An arginine at the end of a helix stands out on this face of the target, an Rrf2 family transcriptional regulator from a Chloroflexota bacterium. Beside it lie a glycine-containing turn and a short strand. The binder is a nanobody, numbered sequentially rather than by an antibody scheme.

Target: MLSRRADYGVRAMLDVALQSPTNRLVVAEIAERQSIPAHFLAKIVPRLARAGLLQTSLGASGGVTLAVPADQITLLQIIEAIDGPLTLNLCSIDPIQCHQSKDCVLLDVWCNAQTKLNETLAQTRLVDLVAHQRRVASENKS

Starting nanobody: EVQLVESGGGVVQPGGSLRLSCVASRIIFREYAFAWYRQTPGNQRDWLATIGVEGSTIYADSVKGRFTVSRDNAKNTVYLQMNSLRPEDTALYYCRDLLYDYWGQGTLVTVSS

The predicted pose of the binder on its target:
Amino acid sequence: MLSRRADYGVRAMLDVALQSPTNRLVVAEIAERQSIPAHFLAKIVPRLARAGLLQTSLGASGGVTLAVPADQITLLQIIEAIDGPLTLNLCSIDPIQCHQSKDCVLLDVWCNAQTKLNETLAQTRLVDLVAHQRRVASENKS
Amino acid sequence: EVQLVESGGGVVQPGGSLRLSCVASRIIFREYAFAWYRQTPGNQRDWLATIGVEGSTIYADSVKGRFTVSRDNAKNTVYLQMNSLRPEDTALYYCRDLLYDYWGQGTLVTVSS
């Protein structure tokens, strides 16, 4: 299951990409627009910055911009910046620990599922989410 | 205040390799993410690669497989290993600190026969 923090992290990155590539966004305004509790976002933004996905400005008037162009950021990268490597089970991380046991008889299934999950998330780029959001917004306006 | 100094640029033939260095001072280096950019005359700075605090890396599609970013926390240095260089890689190369948004002065790479 995608964690609440990872979901908020994706929504924060989407907001930054939607508003303007040139202007530094105030974190509190991102939280308001995306309905993210401000104290959660205050913990999420540093994780995104430490991964190199956001450029920050420290201080009382802190703000953020994308550090990587939106067409070069994958959904998988955002999720892993928040939660670390996304894994289905221990055997997917370290197949050697699970080799030759009954608990690992499904190892090929778990490894294949893990691969497909990672491929799906890595194929989705932030720019794709921006384009989709703008398309939905234009279709809903009367 | 943060200082970033790039070095290692020079003239190299197509297919060659160079290793750029970015030495950071007056910071707790291990707490910073860094990025490499390049710029040709008359163009905007192009993002090339990013390295996070814990060593995660992201590469622009144009350099993936040819360039490798790394960091040495003991030497307060970020590296850009550039292999299989092409004439279109000729540019001024910059490093950038992603926490305070400081830039170095750049180091020139020229790829020509």
């Amino acid at each position: 299951m995608l964690s609440r923090r990872a979901d908020y992290g994706v929504r924060a990155m989407l907001d930054v990409a939607l508003q303007s590539p040139t202007n530094r966004l105030v974190v509190a305004e991102i939280a308001e627009r995306q309905s993210i509790p401000a104290h959660f976002l205050a913990k999420i933004v540093p994780r995104l910055a430490r991964a190199g996905l956001l450029q920050t400005s420290l201080g009382a008037s802190g703000g953020v911009t994308l550090a990587v162009p939106a067409d070069q950021i994958t959904l998988l990268q955002i999720i892993e910046a928040i939660d670390g490597p996304l894994t289905l089970n221990l055997c997917s991380i370290d197949p050697i620990q699970c080799h030759q046991s009954k608990d690992c008889v499904l190892l090929d299934v778990w490894c294949n599922a893990q691969t497909k999950l990672n491929e799906t998330l890595a194929q989705t780029r932030l720019v794709d989410l921006v384009a989709h959001q703008r398309r939905v917004a234009s279709e809903n306006k009367s | 205040e943060v200082q970033l100094v790039e070095s290692g640029g020079g003239v190299v033939q197509p297919g060659g390799s160079l290793r750029l260095s970015c030495v950071a001072s007056r910071i707790i280096f291990r707490e910073y993410a860094f990025a490499w950019y390049r710029q040709t005359p008359g163009n905007q700075r192009d993002w090339l690669a990013t390295i996070g605090v814990e060593g995660s890396t992201i590469y622009a599609d144009s350099v993936k497989g040819r360039f490798t970013v790394s960091r040495d926390n003991a030497k307060n240095t970020v590296y850009l290993q550039m292999n299989s260089l092409r004439p279109e890689d000729t540019a001024l190369y910059y490093c950038r600190d992603l926490l305070y948004d400081y830039w170095g002065q750049g180091t020139l790479v020229t790829v020509s026969s």

Every structure and outcome here is predicted, not measured. Each step makes one or two swaps in the reference, the best design so far, which is initially the starting nanobody.

## Step 1

Q: How does the binder fare with Val53Gln/Leu98Val?

A: The predicted effect is strongly negative. In the reference, Val53 in CDR2 rests against target Arg50, and Leu98 in CDR3 against target Gly52 and Ala67. Their backbones also hydrogen-bond to target Arg50 and Thr56, respectively. The variant cannot be placed reliably, so either swap may be responsible.

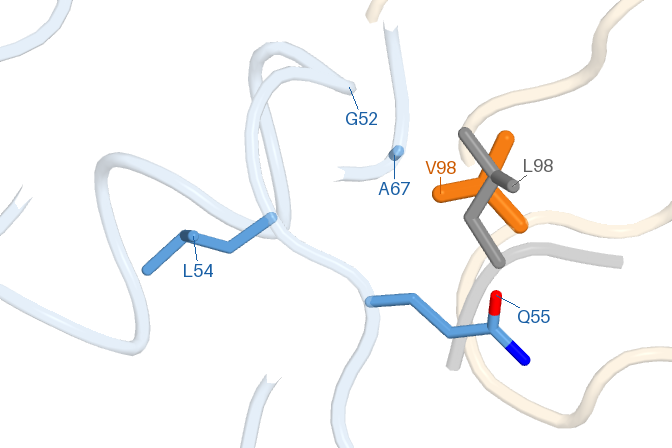
Leu98Val near target Gly52, Leu54, Gln55 and Ala67, with the old side chain gray, the new one orange and target residues blue. Dashes in these pictures mark polar contacts in a single prediction; the discussion ignores those that don't recur across predictions.

## Step 2

Q: What does Ser56Asn in CDR2 do?

A: It is predicted to be beneficial and joins the reference. Serine only grazes target Ala51, whereas asparagine hydrogen-bonds to its backbone, probably because the longer amide reaches farther.

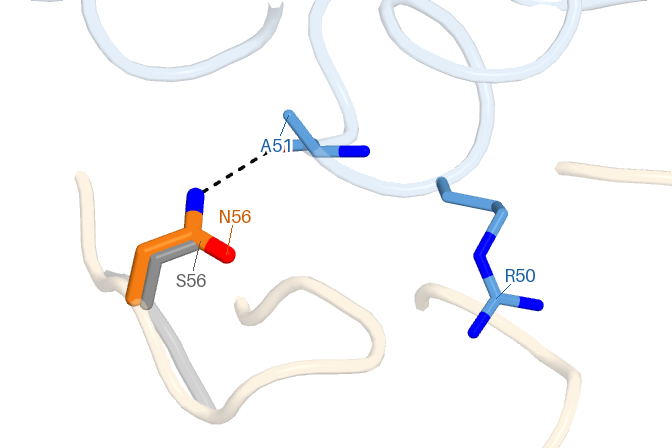
Ser56Asn beside target Arg50 and Ala51.

## Step 3

Q: What follows from Leu98Gln/Tyr100Asp in CDR3?

A: The calculation favors the pair, and both carry forward. Gln98 trades leucine's contacts with target Gly52 and Ala67 for Ala49, keeping the backbone bond to Thr56. Asp100 gives up tyrosine's packing against target Leu58. The backbones of binder Asp97, Gln98 and Asp100 now hydrogen-bond to target Gln55. This network plausibly outweighs the loss of binder Leu99's bond to Thr56 and binder Asp101's packing against Gln55, though neither swap can be credited alone.

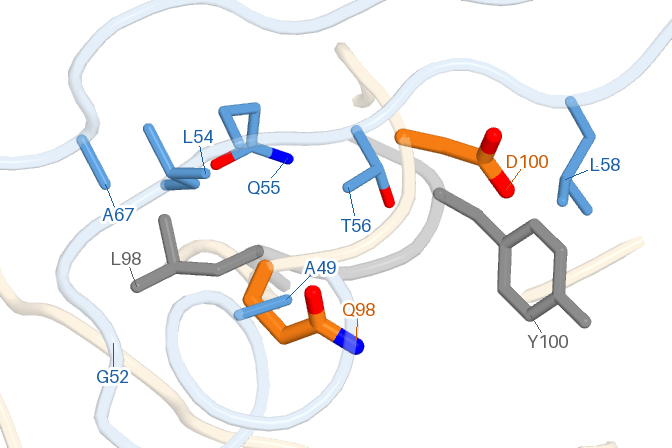
Leu98Gln/Tyr100Asp among target Ala49, Gly52, Gln55, Thr56, Leu58 and Ala67.

## Step 4

Q: How do Tyr59Ile/Asp101Ser, in CDR2 and CDR3, compare?

A: The predicted effect is positive, making this the new reference. Binder position 59 skims target Gln72 with either side chain, and position 101 loses a faint contact with target Gln55. Framework Asp61 gains packing against Gln72, but these small changes do not clearly explain the result.

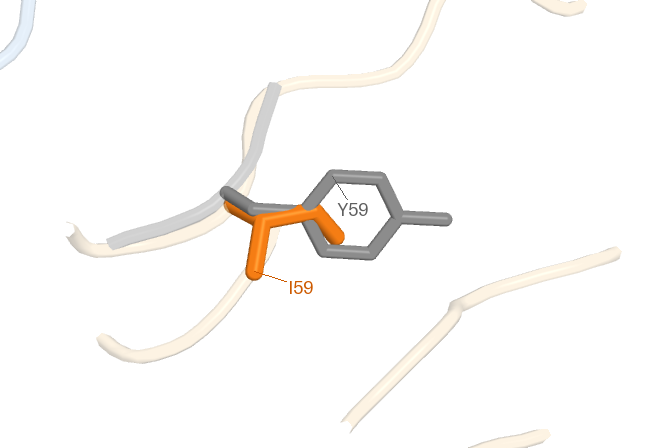
Tyr59Ile, with no target residue near enough to draw.

## Step 5

Q: What happens with Glu54Gln/Gln98Tyr?

A: The pair is strongly disfavored by the calculation. No dependable complex emerges. The CDR2 swap removes the charge behind Glu54's salt bridge to target Arg50, while tyrosine may be too bulky for glutamine's place beside target Ala49. Either could account for the decline.

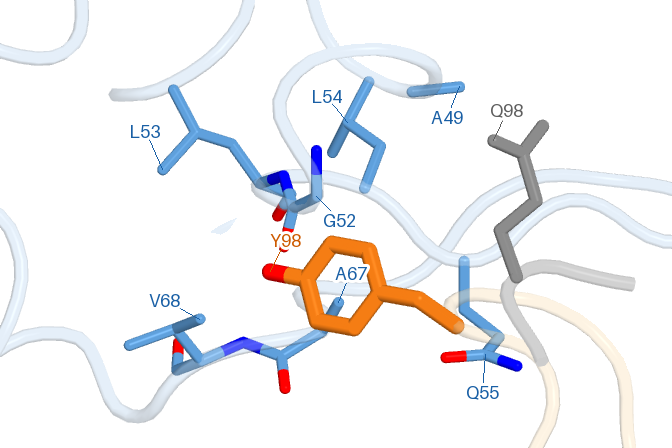
Gln98Tyr overlaid on the earlier pose, near target Ala49, Gly52, Gln55 and Ala67.

## Step 6

Q: What is the effect of Gly52Ala/Val53Leu in CDR2?

A: It is predicted to be highly deleterious. Binder Gly52 ordinarily brushes target Arg50 and Ala51, next to binder Val53's backbone bond with Arg50. Both swaps add bulk and may crowd the helix end, although the variant's placement is too uncertain to show this.

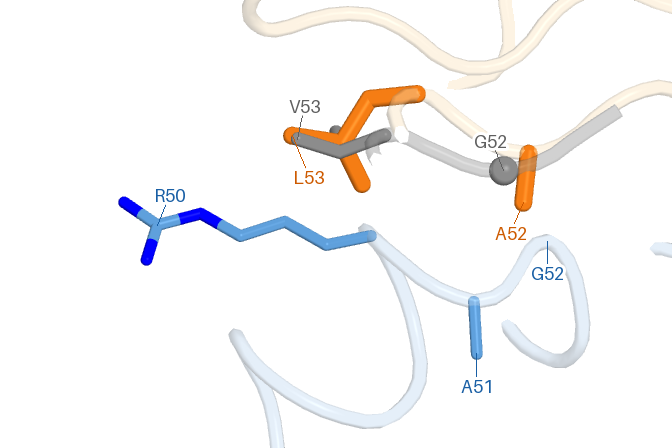
Gly52Ala/Val53Leu beside target Arg50, Ala51 and Gly52.

## Step 7

Q: How does Ala33Trp/Leu99His fare?

A: The predicted effect is large and negative. In the reference, Ala33 in CDR1 lightly touches the target from Ala49 to Gly52, and binder Leu99 skims target Gln55 and Thr56. The variant has no trustworthy pose. Tryptophan may overfill the space against the turn, but histidine could contribute too.

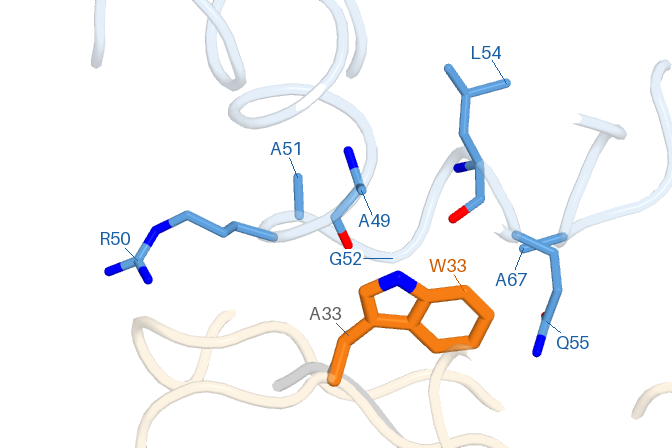
Ala33Trp overlaid on the earlier pose, facing target Ala49, Arg50, Ala51 and Gly52.

## Step 8

Q: What comes of Ile58Leu/Asp100Asn?

A: The calculation disfavors it. Leucine in CDR2 keeps isoleucine's contacts with target Val68 and Gln77 and adds Leu53, while asparagine lies against target Gln55 as aspartate does. However, binder Gln98 loses its backbone bond to target Thr56, which may cost more than the extra packing returns.

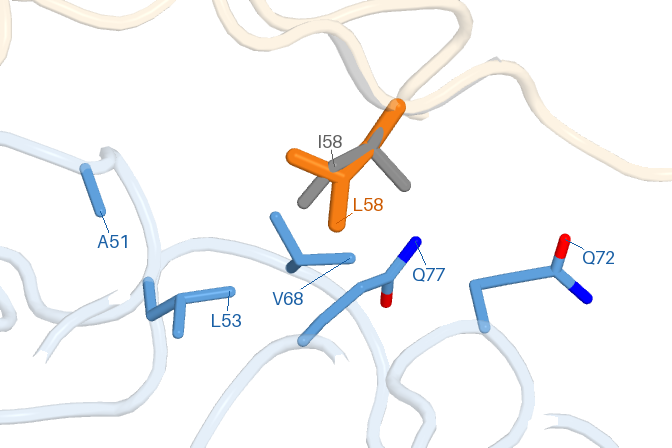
Ile58Leu among target Leu53, Val68, Gln72 and Gln77.

## Step 9

Q: And Ile58Val/Leu99Ile?

A: This pair is predicted to be deleterious. Valine still reaches target Gln77 but loses Val68. Binder Ile99 replaces leucine's faint contacts with a backbone bond to target Gln55 and packing against target Leu58, and binder Asn56 settles against target Ala51. These gains apparently fail to offset the lost hydrophobic contact.

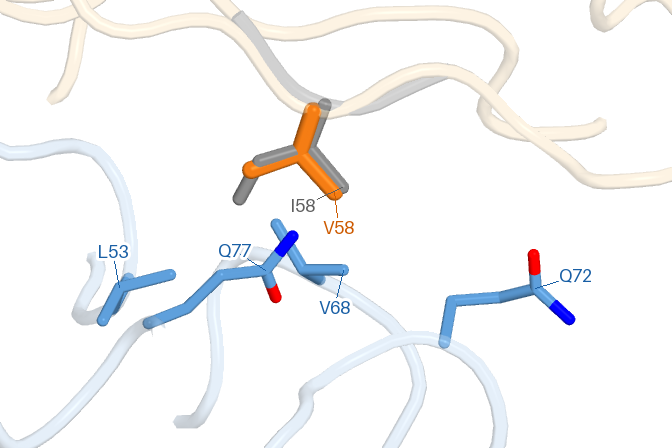
Ile58Val near target Leu53, Val68, Gln72 and Gln77.

## Step 10

Q: What does Gly52Asn/Asn56Ser do in CDR2?

A: Its predicted effect is sharply negative. Binder Asn52 presses on target Ala51, which glycine only brushes, but Ser56 loses the bond to that residue's backbone. Binder Glu54's salt bridge with target Arg50 also disappears. Undoing step 2 probably explains part of the decline, and added bulk at binder position 52 may disturb the loop.

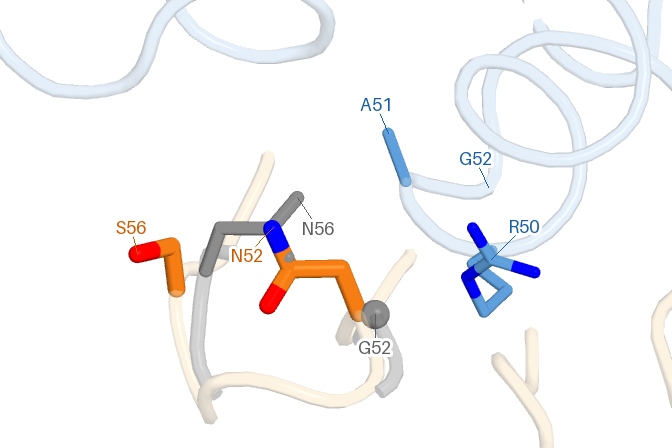
Gly52Asn/Asn56Ser beside target Arg50, Ala51 and Gly52.

## Step 11

Q: How does Ala33Leu/Leu99Gln compare?

A: It is heavily disfavored by the calculation. Binder Leu33 packs against target Gly52, which alanine only grazes, and Gln99 skims target Gln55. Binder Asn56 and Gln98 gain contacts, but binder Thr50 loses its packing against Gly52, and binder Asp61 and Asp97 each lose a hydrogen bond, to target Gln72 and Gln55 respectively. Leucine may make its contact by displacing others.

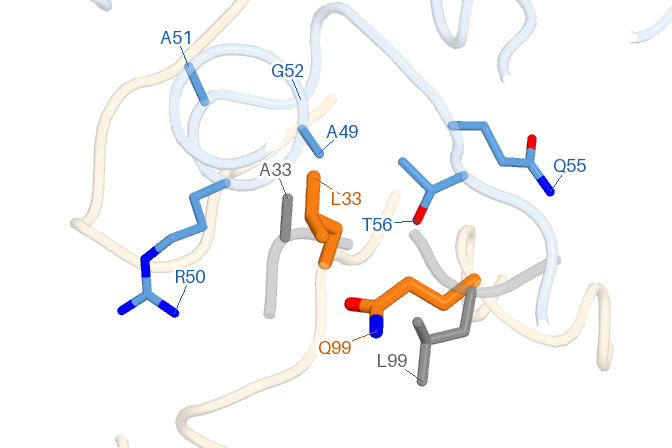
Ala33Leu/Leu99Gln near target Ala49 through Gly52, Gln55 and Thr56.

## Step 12

Q: What follows from Glu31Trp/Ala33His in CDR1?

A: The swaps are predicted to be severely deleterious, with no reliable placement. Tryptophan cannot reproduce Glu31's salt bridge to target Arg50, and histidine puts a ring where alanine sits close to the target's turn. Lost charge and crowding are both plausible causes.

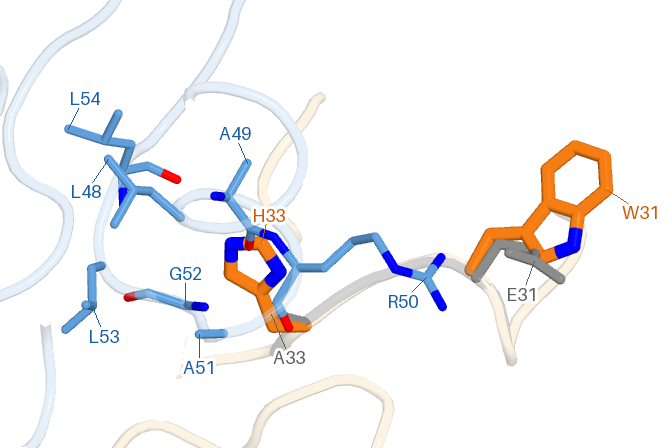
Glu31Trp/Ala33His overlaid on the earlier pose, along target Leu48 through Leu54.

## Step 13

Q: What happens with Ala33Leu/Thr50Glu?

A: The calculation strongly disfavors the pair and finds no convincing pose. In the reference, Ala33 and CDR2's Thr50 both meet target Gly52. Two larger side chains, one charged, probably fit poorly against a turn that offers no positive side chain at that spot.

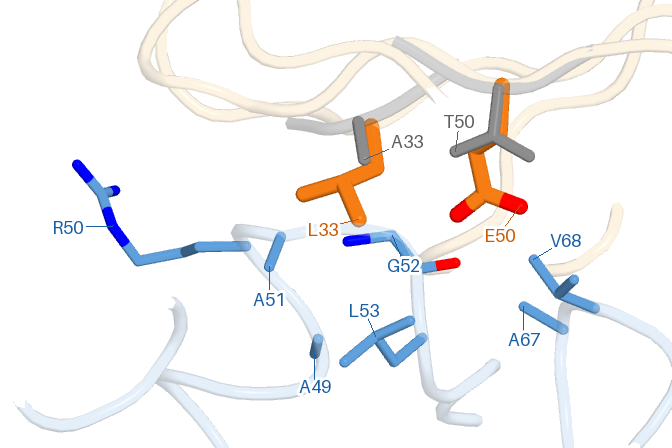
Ala33Leu/Thr50Glu overlaid on the earlier pose, near target Ala49 through Leu53, Ala67 and Val68.

## Step 14

Q: How does Gln98Ser/Leu99Asn in CDR3 fare?

A: It is predicted to be about neutral, so the reference stays. Serine loses the packing against target Ala49 but keeps the backbone bonds to target Gln55 and Thr56, and asparagine skims those two as leucine does. Binder Ile58 also loses target Val68, so that contact alone is unlikely to explain step 9. Position 98 seems to contribute mainly through its backbone.

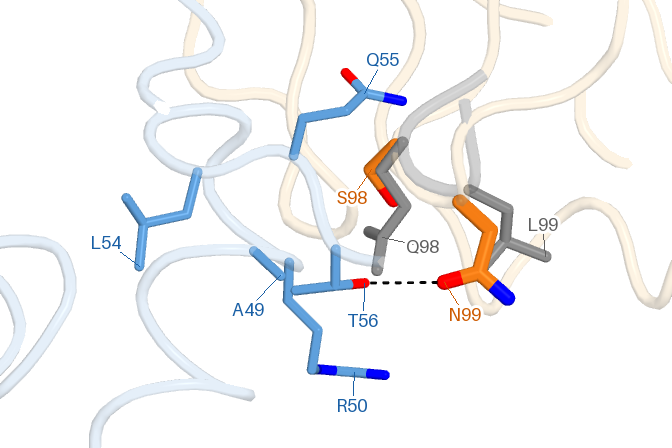
Gln98Ser/Leu99Asn beside target Ala49, Gln55 and Thr56.

## Step 15

Q: What is the effect of Glu31Ser/Asp100Ala?

A: The predicted effect is strongly negative. Ser31 loses the salt bridge to target Arg50, and Ala100 the contact with target Gln55. The nanobody shifts, also losing its Asp61 packing against target Gln72 and its Asp97 backbone bond to Gln55. One or both acids probably help to orient it.

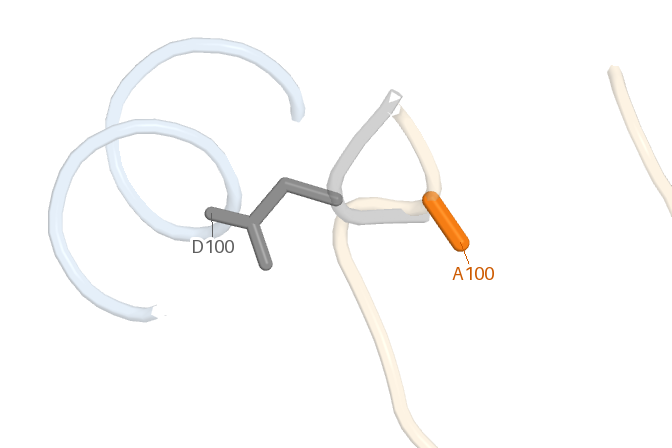
Asp100Ala with the old binder overlaid on the new pose and no target residue near enough to draw.

## What the target wants

The best design is the reference from step 4, which carries Ser56Asn/Tyr59Ile/Leu98Gln/Tyr100Asp/Asp101Ser. The calculation strongly favors it over the start and models its interface confidently.

Final nanobody: EVQLVESGGGVVQPGGSLRLSCVASRIIFREYAFAWYRQTPGNQRDWLATIGVEGNTIIADSVKGRFTVSRDNAKNTVYLQMNSLRPEDTALYYCRDQLDSYWGQGTLVTVSS

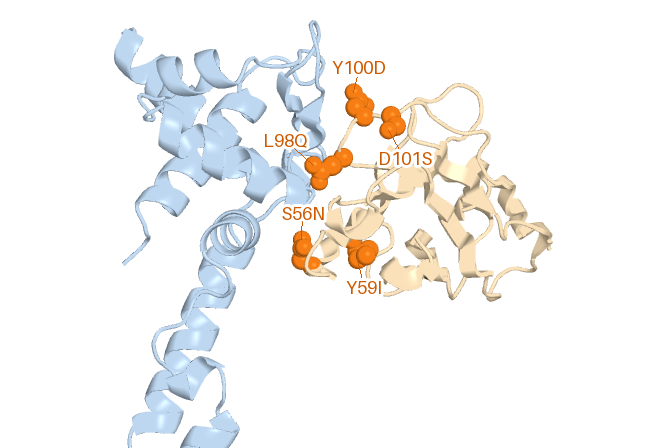
The final complex, with the target pale blue, the binder pale orange and side chains that differ from the start as orange spheres.

Around the target's helix end, the predictions favor acids at binder positions 31 and 54 to pair with target Arg50, valine at 53 to lie against it, and asparagine at 56 to reach target Ala51's backbone. Only the asparagine is tested alone, so the other preferences are inferred from paired swaps.

Along the strand, they favor a CDR3 whose backbone bonds to target Gln55 and Thr56, with glutamine or serine at binder position 98 and aspartate at 100. Binder Ile58 covers target Val68 and Gln77. Two framework residues, never varied, extend the modelled interface: Trp47 rests on target Val68, Pro69 and Gln72, and Asp61 bonds to target Gln72 and Arg125.

Close to the target's turn, the predictions favor keeping the binder's compact Ala33, Thr50 and Gly52. The changes to avoid are adding bulk there and removing the acids around target Arg50, since every variant that does either is predicted to be far worse.